# Redesigning a Nanobody Against a Bacterial Helix-Turn-Helix Regulator

The target is a helix-turn-helix transcriptional regulator from Eubacteriales, a class of protein that typically binds DNA.

Target sequence: MYQLDYKAMKAKIDSSGMKQKVVAVKAGMKENHLCLILNGKRKCEAGEYISLCKALDIEPGILVKEVKTYEITGES

The binder is a nanobody, a single antibody domain that usually meets its target through three loops, CDR1, CDR2 and CDR3. Residues are numbered sequentially along each chain.

Starting design: QVQLVESGGGLVQAGGSLRLSCAASGFTLSTYNVHWYRQAPGKEREWVAAILSADGSTHYADSVKGRFTISRDNAKNTVYLQMNSLKPEDTAVYYCNVDITYEYRGTEDYWGQGTQVTVSS

This is the structural model for those sequences.
């Protein structure tokens, strides 16, 4: 199972030279909507994710992370 | 028992190079996205670079793009940050970071102790 890596996406926006407002416009969404996505307070829909990747000129799929079942590691 | 240990920092003249290492224990580093951050005195921690597990792709902050290269050696369970053309502005403590997100439990952040990089003019 995979979900958006909000930390990586925010870092990518911060490194792009575009303000967050400009990125939101290029992705076809309101800035407040993007803000909620980046803070993990709203799910990023597949179309929204693709639009963000296009706005940032990056390949889809590079800003996702695998969700783990807890049973990995922690053994003594 | 998850642990990250950075090494390779030091004092270098402007224009010089250093290679930082982030050695992981207690988990397989290649299955996670690995980030480098840095923090200069009096500043907020700044994202520097990432290597993503999904496709092995690398990503950089604009301030380091073209000068820094992140790479991974899976046999050694280690991520590297090759820093070339160093500037005084690169002076900071460098940290590697892995976030592990668990179903029904949330995200656990893992950081190394940091390694100091000092670039003199």
């Amino acid at each position: 199972m995979y979900q958006l890596d909000y930390k990586a996406m925010k870092a990518k926006i911060d490194s792009s030279g575009m303000k967050q407002k400009v990125v939101a416009v290029k992705a076809g969404m309101k800035e407040n909507h993007l803000c909620l996505i980046l803070n993990g307070k709203r799910k990023c829909e597949a179309g929204e994710y693709i639009s963000l990747c296009k706005a940032l000129d990056i390949e889809p799929g590079i800003l996702v992370k695998e969700v783990k079942t807890y049973e990995i590691t922690g053994e003594s | 028992q998850v642990q990250l240990v950075e090494s390779g920092g030091g004092l270098v003249q402007a224009g010089g190079s250093l290679r930082l290492s982030c050695a992981a224990s207690g988990f397989t580093l290649s299955t996670y996205n690995v980030h480098w951050y840095r923090q200069a005195p009096g500043k907020e921690r700044e994202w520097v670079a990432a290597i993503l597990s999904a496709d092995g792709s690398t990503h950089y902050a604009d301030s380091v793009k073209g000068r820094f290269t992140i790479s991974r050696d899976n046999a050694k369970n280690t991520v590297y940050l090759q820093m070339n053309s160093l500037k005084p502005e690169d002076t900071a403590v460098y940290y590697c970071n892995v976030d592990i997100t668990y179903e029904y439990r949330g995200t656990e952040d893992y950081w190394g102790q940091g390694t100091q990089v000092t670039v003199s003019s």

Nothing here was made or tested in a laboratory: the structures and the binding outcomes alike are computed predictions. The starting design has no reliably modelled position on the target, so its contacts cannot be listed. It is the first incumbent, and each trial is compared with the incumbent of the moment.

## Trial 1: L52N and Y102R

Problem: In the binder, L52 in CDR2 becomes polar N, and Y102 in CDR3 becomes positively charged R. Neither old residue has a dependable contact to report. Do the replacements help?

Solution: The pair is computed to be unfavorable, and the incumbent stays. The variant has no reliable pose either, so the contacts offer no explanation.

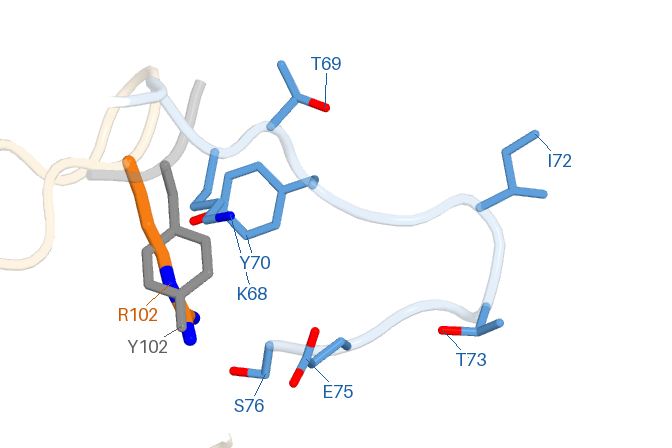
Close-up of Y102R, with the old side chain in gray, the new one in orange and the target's K68, T69, Y70, I72, T73, E75 and S76 in blue. Dashes in these pictures mark polar contacts in a single prediction; some don't hold up in repeat predictions, and the text doesn't count them.

## Trial 2: H59Y and T101F

Problem: Two aromatic residues enter the binder, Y for H59 in CDR2 and F for T101 in CDR3. The old contacts are again unknown. Is more aromatic surface useful here?

Solution: By the model, this version is less likely to bind, and the incumbent is kept. With no trustworthy pose before or after, the cause stays open.

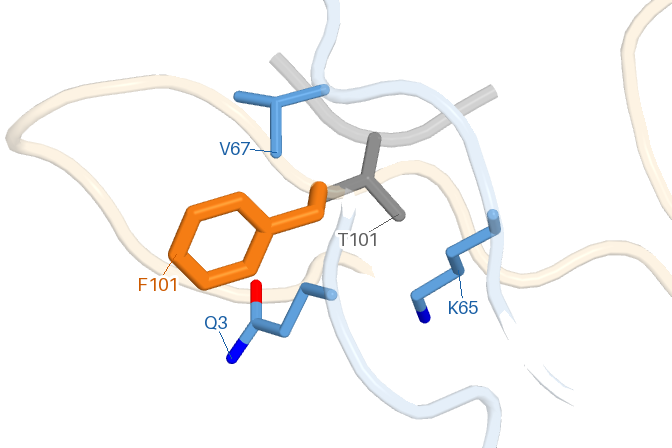
Close-up of T101F, with the target's Q3, K65 and V67.

## Trial 3: E103Y and D109E

Problem: In CDR3, acidic E103 becomes aromatic Y, while D109 becomes E, which keeps the negative charge on a longer side chain. Neither has a known contact beforehand. What might change?

Solution: The pair is computed to be favorable and becomes the incumbent. A pose now emerges: Y103 lies against the target's M1 and V67, and its backbone hydrogen-bonds with the backbone of K68. E109 has no lasting target contact. An aromatic ring plausibly suits nonpolar M1 and V67 better than a charged side chain does, though the two replacements were not separated.

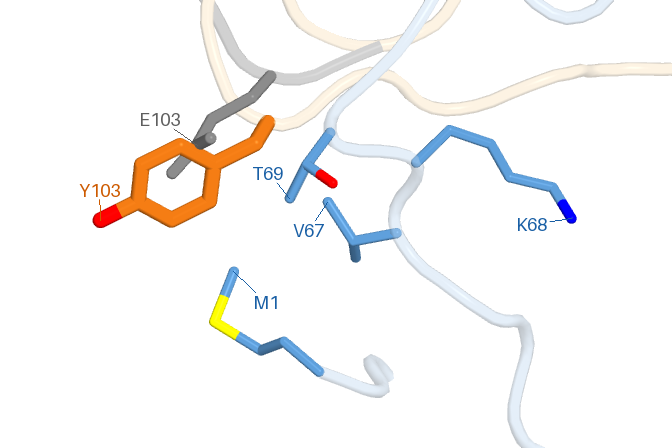
Close-up of E103Y, with the target's M1, V67, K68 and T69.

## Trial 4: N97G, Y102K and Y103R

Problem: Three CDR3 residues change. N97 hydrogen-bonds to the target's K7, Y102 rests on K68, Y70, E71 and I72, and Y103 covers M1 and V67. Can G, K and R take their places?

Solution: The trio is less likely to bind, by the model, and is dropped. No new contacts can be assigned with confidence. One likely factor is that K and R bring positive charge and no aromatic ring to a surface that includes K68, but the trial cannot apportion blame.

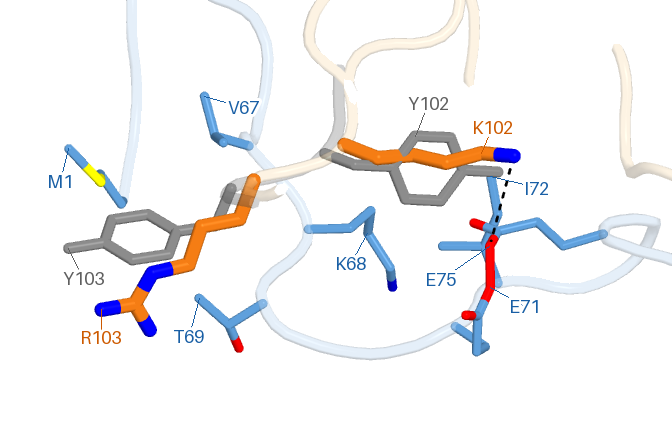
Close-up of Y102K and Y103R, with the target's M1, V67, K68, T69, E71, I72 and E75.

## Trial 5: D55N, D99K and I100N

Problem: D55 in CDR2 sits against the target's I62. In CDR3, D99 forms a salt bridge with K7, and I100 touches I72. What happens when they become N, K and N?

Solution: The combination is computed to be strongly unfavorable, and the incumbent stands. The pose is no longer reliable. D99K would set a positive charge near the positive K7, a probable contributor, while I100N gives up a nonpolar side chain.

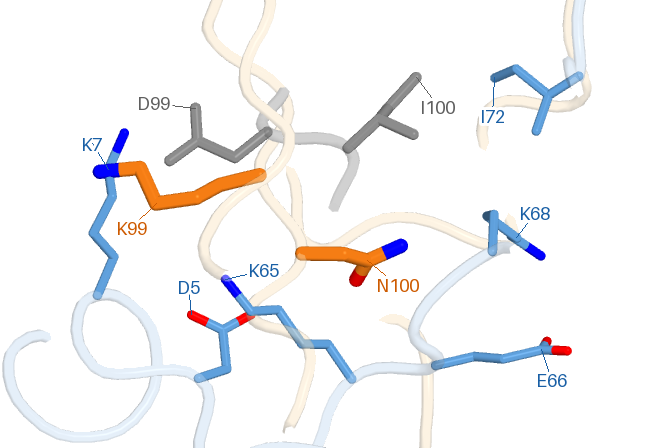
Close-up of D99K and I100N, laid onto the earlier design's pose, with the target's D5, K7, K65, E66, K68 and I72.

## Trial 6: T28S and A50G

Problem: Both replacements trim the binder slightly. The T28 side chain in CDR1 hydrogen-bonds to the backbone of the target's E75, and A50 in CDR2 only grazes A11. Does such light trimming matter?

Solution: It is computed to be unfavorable, so neither replacement is carried forward. S keeps a hydroxyl like T's, and A50 had little contact to lose. The listed contacts therefore do not account for the result.

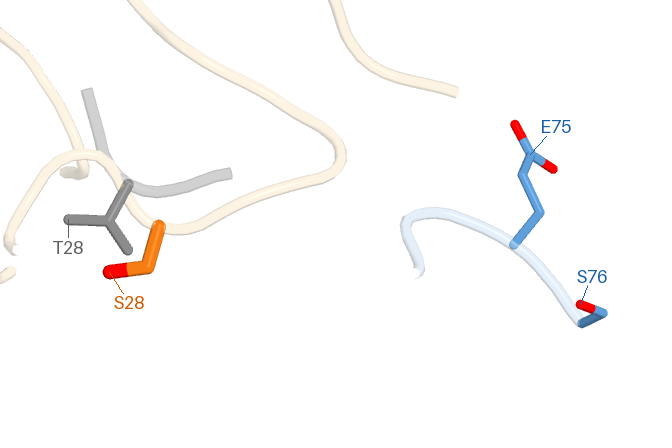
Close-up of T28S, with the target's E75 and S76.

## Trial 7: S57Y

Problem: S57 in CDR2 makes only a marginal contact with the target's K12. What does a large aromatic Y do there, as the sole replacement?

Solution: This version is far more likely to bind, by the model, and becomes the incumbent. Y57 reaches the target's I58 and I62. Elsewhere, N33 gains a hydrogen bond to the backbone of V64, and H35 gains one to D5 along with contact with A8. Some contacts of V2, D55 and H59 disappear. The likely reason is that an aromatic side chain covers the two isoleucines as small, polar S cannot.

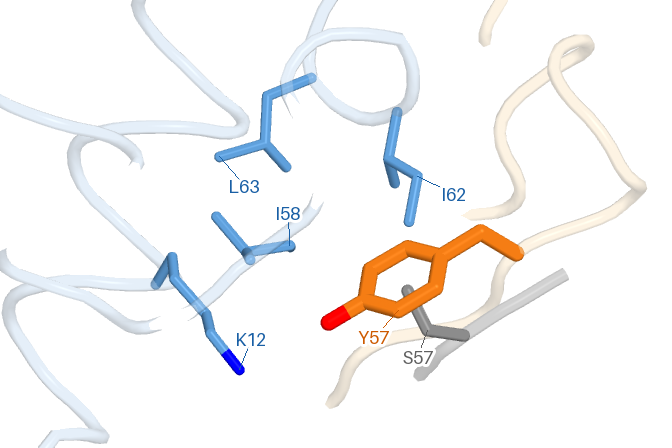
Close-up of S57Y, with the target's K12, I58, I62 and L63.

## Trial 8: G26S, N97E and Y104S

Problem: G26 in CDR1 lies at the edge of the target's I72, G74 and E75. In CDR3, N97 hydrogen-bonds to K7, and Y104 has a glancing contact with T69. Do S, E and S serve better?

Solution: The trio is computed to be strongly unfavorable, and the incumbent remains. E97 might have been expected to attract K7, yet no dependable pose results. The contacts do not reveal which replacement does the harm.

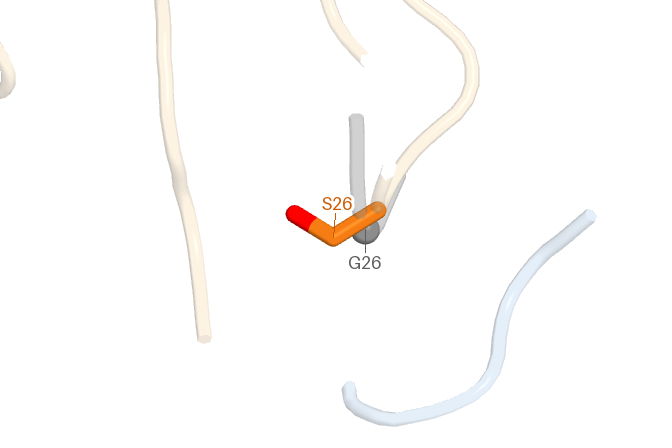
Close-up of G26S, laid onto the earlier design's pose, with no target residue close enough to be drawn.

## Trial 9: T101D

Problem: T101 in CDR3 hydrogen-bonds to the target's K65, touches V67 and pairs backbone to backbone with K68. Would an acid facing K65 be an upgrade?

Solution: No: by the model, it is far less likely to bind, and T101 stays. D101 does form a salt bridge with K65 and keeps the V67 contact and the backbone pairing. F27 loses its contact with I72, but that alone hardly explains so large a drop. An attractive new charge pair is no guarantee of a better predicted binder.

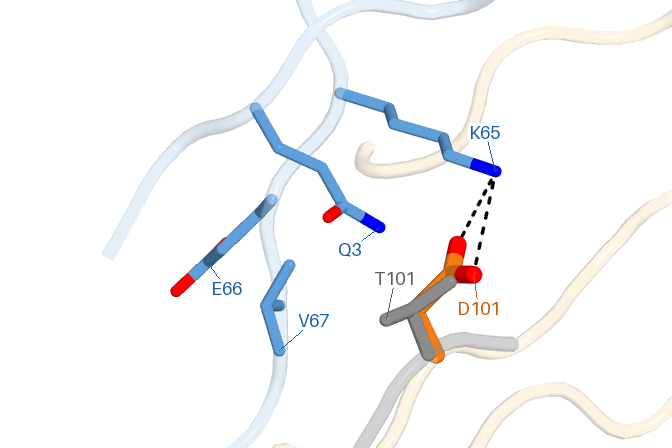
Close-up of T101D, with the target's Q3, K65, E66 and V67.

## Trial 10: T101W

Problem: The same T101, with the same contacts, now becomes W, a much larger aromatic residue. Is there room for it?

Solution: The replacement is computed to be strongly unfavorable, and T101 is retained. No reliable pose survives. W's bulk is a plausible cause, along with the loss of the hydroxyl.

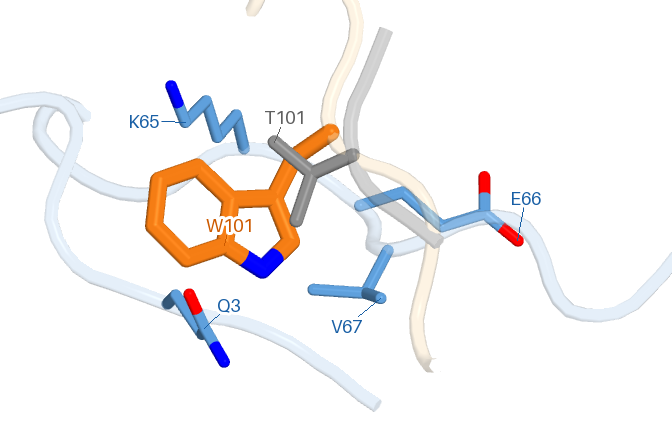
Close-up of T101W, with the target's Q3, K65, E66 and V67.

## Trial 11: N33H and Y102F

Problem: In CDR1, the N33 side chain hydrogen-bonds to the target's D5 and to the backbone of V64. In CDR3, Y102 rests on K68, Y70, E71 and I72. What follows from H and F?

Solution: The pair is far less likely to bind, by the model, and is set aside. The pose becomes unreliable. Y102F removes only a hydroxyl, while N33H changes a residue with two hydrogen bonds, so N33 is a reasonable suspect, but the trial does not isolate it.

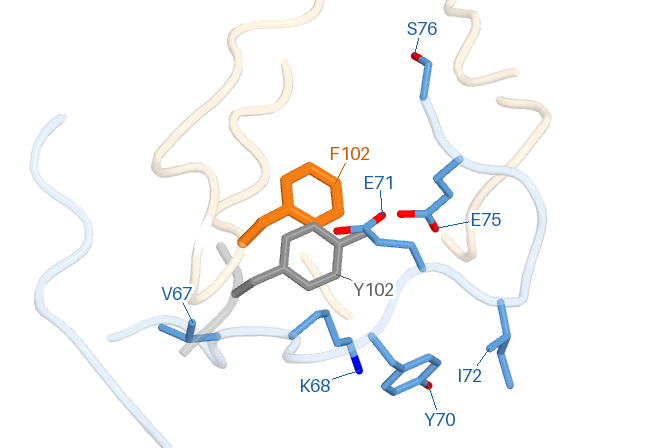
Close-up of Y102F, with the target's V67, K68, Y70, E71, I72, E75 and S76.

## Trial 12: F27K, Y57F and H59Q

Problem: F27 in CDR1 touches the target's I72. In CDR2, Y57 covers I58 and I62, while H59 contacts A11 and K12 and hydrogen-bonds to S15 and the backbone of A11. How do K, F and Q compare?

Solution: Together they are computed to be favorable, and all three join the incumbent. F57 keeps both isoleucines, which suggests that the ring matters more there than the hydroxyl. The Q59 side chain hydrogen-bonds to the backbone of A8 and touches A8 and A11. K27 only skims E71. The gain belongs to the trio, not to any one member.

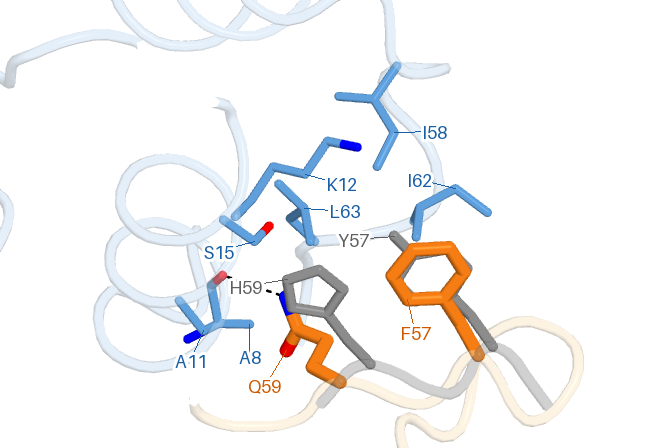
Close-up of H59Q and Y57F, with the target's A8, A11, K12, S15, I58, I62 and L63.

## Trial 13: D55V, Q59H and T101D

Problem: D55 now lacks a steady target contact. Q59 holds A8 and A11, and T101 hydrogen-bonds to Q3 and K65. Can V, H and D replace them?

Solution: The set is computed to be strongly unfavorable and is rejected. No trustworthy contacts remain to compare. T101D already did badly alone, so it probably contributes; the shares of the other two are unknown.

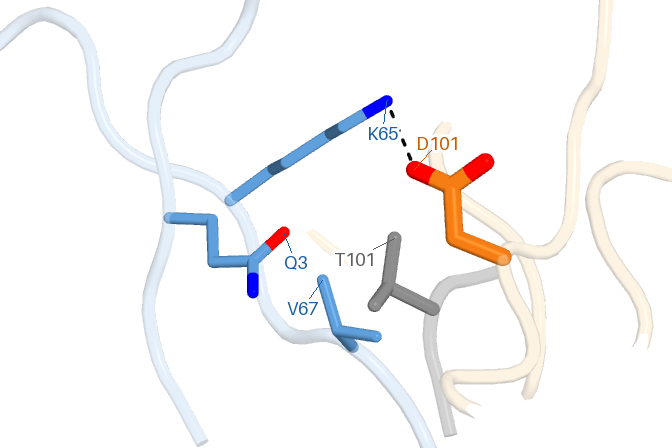
Close-up of T101D, with the target's Q3, K65 and V67.

## Trial 14: N33D, F57Y and T101I

Problem: N33 hydrogen-bonds to the target's D5 and the backbone of V64, F57 covers I58 and I62, and T101 bonds to Q3 and K65. What do D, Y and I change?

Solution: This version is far less likely to bind, by the model, and the incumbent holds. Its pose is not dependable. N33D would bring a negative charge near the negative D5, and I101 cannot hydrogen-bond through its side chain; either could hurt, but neither is isolated.

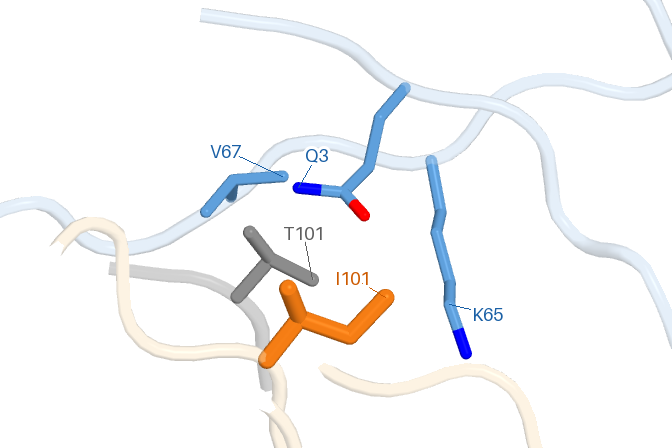
Close-up of T101I, with the target's Q3, K65 and V67.

## Trial 15: K27F and Q59H

Problem: Two residues return to their starting identities. K27 barely reaches the target's E71, whereas Q59 holds A8 and A11. Does going back cost anything?

Solution: The reversal is computed to be strongly unfavorable, so K27 and Q59 stay. F27 regains I72, and H59 turns to K12 and S15, but the whole pose shifts: L52 loses L63 and F57 loses I58. Weaker nonpolar contact around CDR2 may be part of the reason.

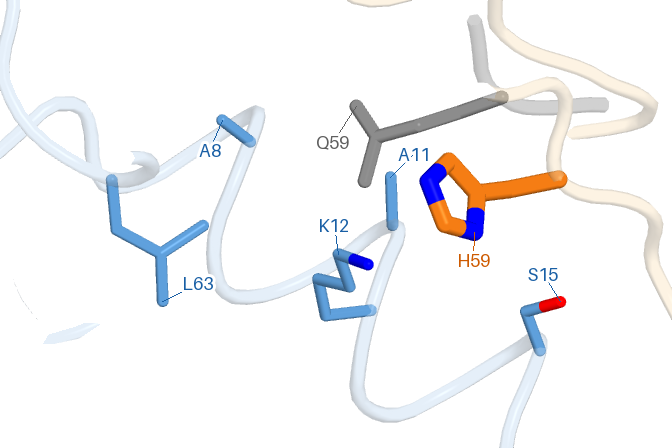
Close-up of Q59H, with the target's A8, A11, K12, S15 and L63.

## Trial 16: Y32I and T101D

Problem: Y32 in CDR1 rests on the target's K68, and T101 has its usual hydrogen bonds to Q3 and K65. Do I and D improve on them?

Solution: The pair is less likely to bind, by the model, and is not adopted. I32 has no steady contact. D101 gains a salt bridge with K65 and keeps Q3, but Y37 loses K7 and Y102 loses T69 and Y70. Those lost contacts may outweigh the new charge pair.

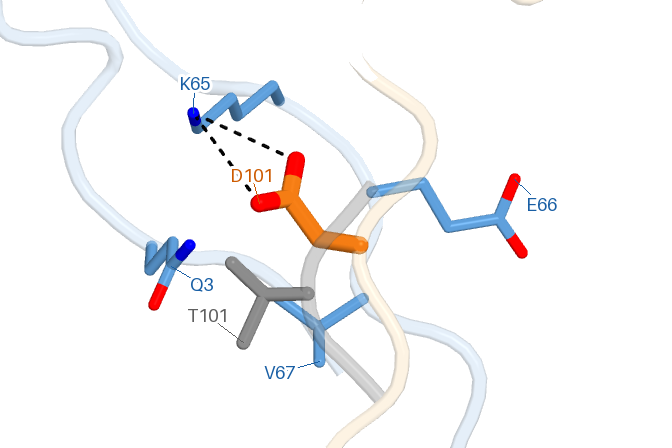
Close-up of T101D, with the target's Q3, K65, E66 and V67.

## The Final Design

The overall best is the incumbent from trial 12, which carries F27K, S57F, H59Q, E103Y and D109E relative to the start. It is predicted to be a far better binder than the starting design, with moderate confidence in its interface.

Final design: QVQLVESGGGLVQAGGSLRLSCAASGKTLSTYNVHWYRQAPGKEREWVAAILSADGFTQYADSVKGRFTISRDNAKNTVYLQMNSLKPEDTAVYYCNVDITYYYRGTEEYWGQGTQVTVSS

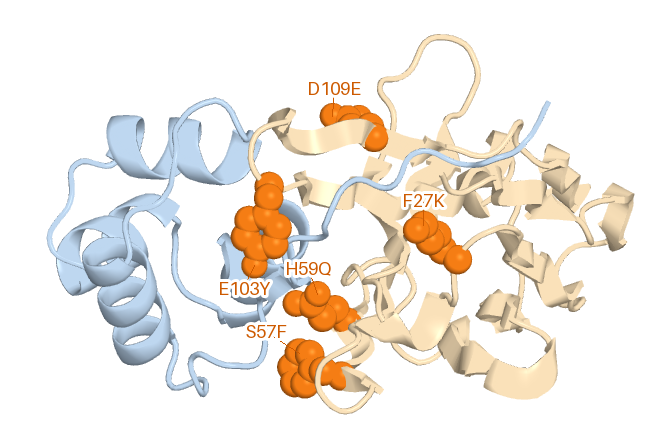
The whole final complex, with the target in pale blue, the binder in pale orange and the side chains that differ from the start as orange spheres.

## What This Target Wants from a Binder

The predictions favor a nonpolar CDR2 set against the target's I58, I62 and L63. Position 57 needs an aromatic side chain: Y is a large gain over S on its own, and F keeps the same contacts. L52 and A54 add to this patch. Next to it, position 59 favors Q, which reaches A8 and A11; H and Y appear only in losing combinations there, so that preference is less certain.

CDR3 runs along the target's K65 to Y70. Position 101 favors T, small and able to hydrogen-bond. D and W each fail alone, and F and I fail in company. Aromatic Y is favored at 103, against M1 and V67, and at 102, against K68, T69 and Y70, though no trial isolates either.

Polar contacts complete the site. N33 serves D5 and V64, N97 bonds to K7, and D99 pairs its negative charge with K7. Changes at all three lose, but always alongside others.

What to avoid, then, is positive charge facing K7 or K68, and replacing T101 for the sake of a salt bridge with K65. A new contact is worth having only if the rest of the predicted interface holds.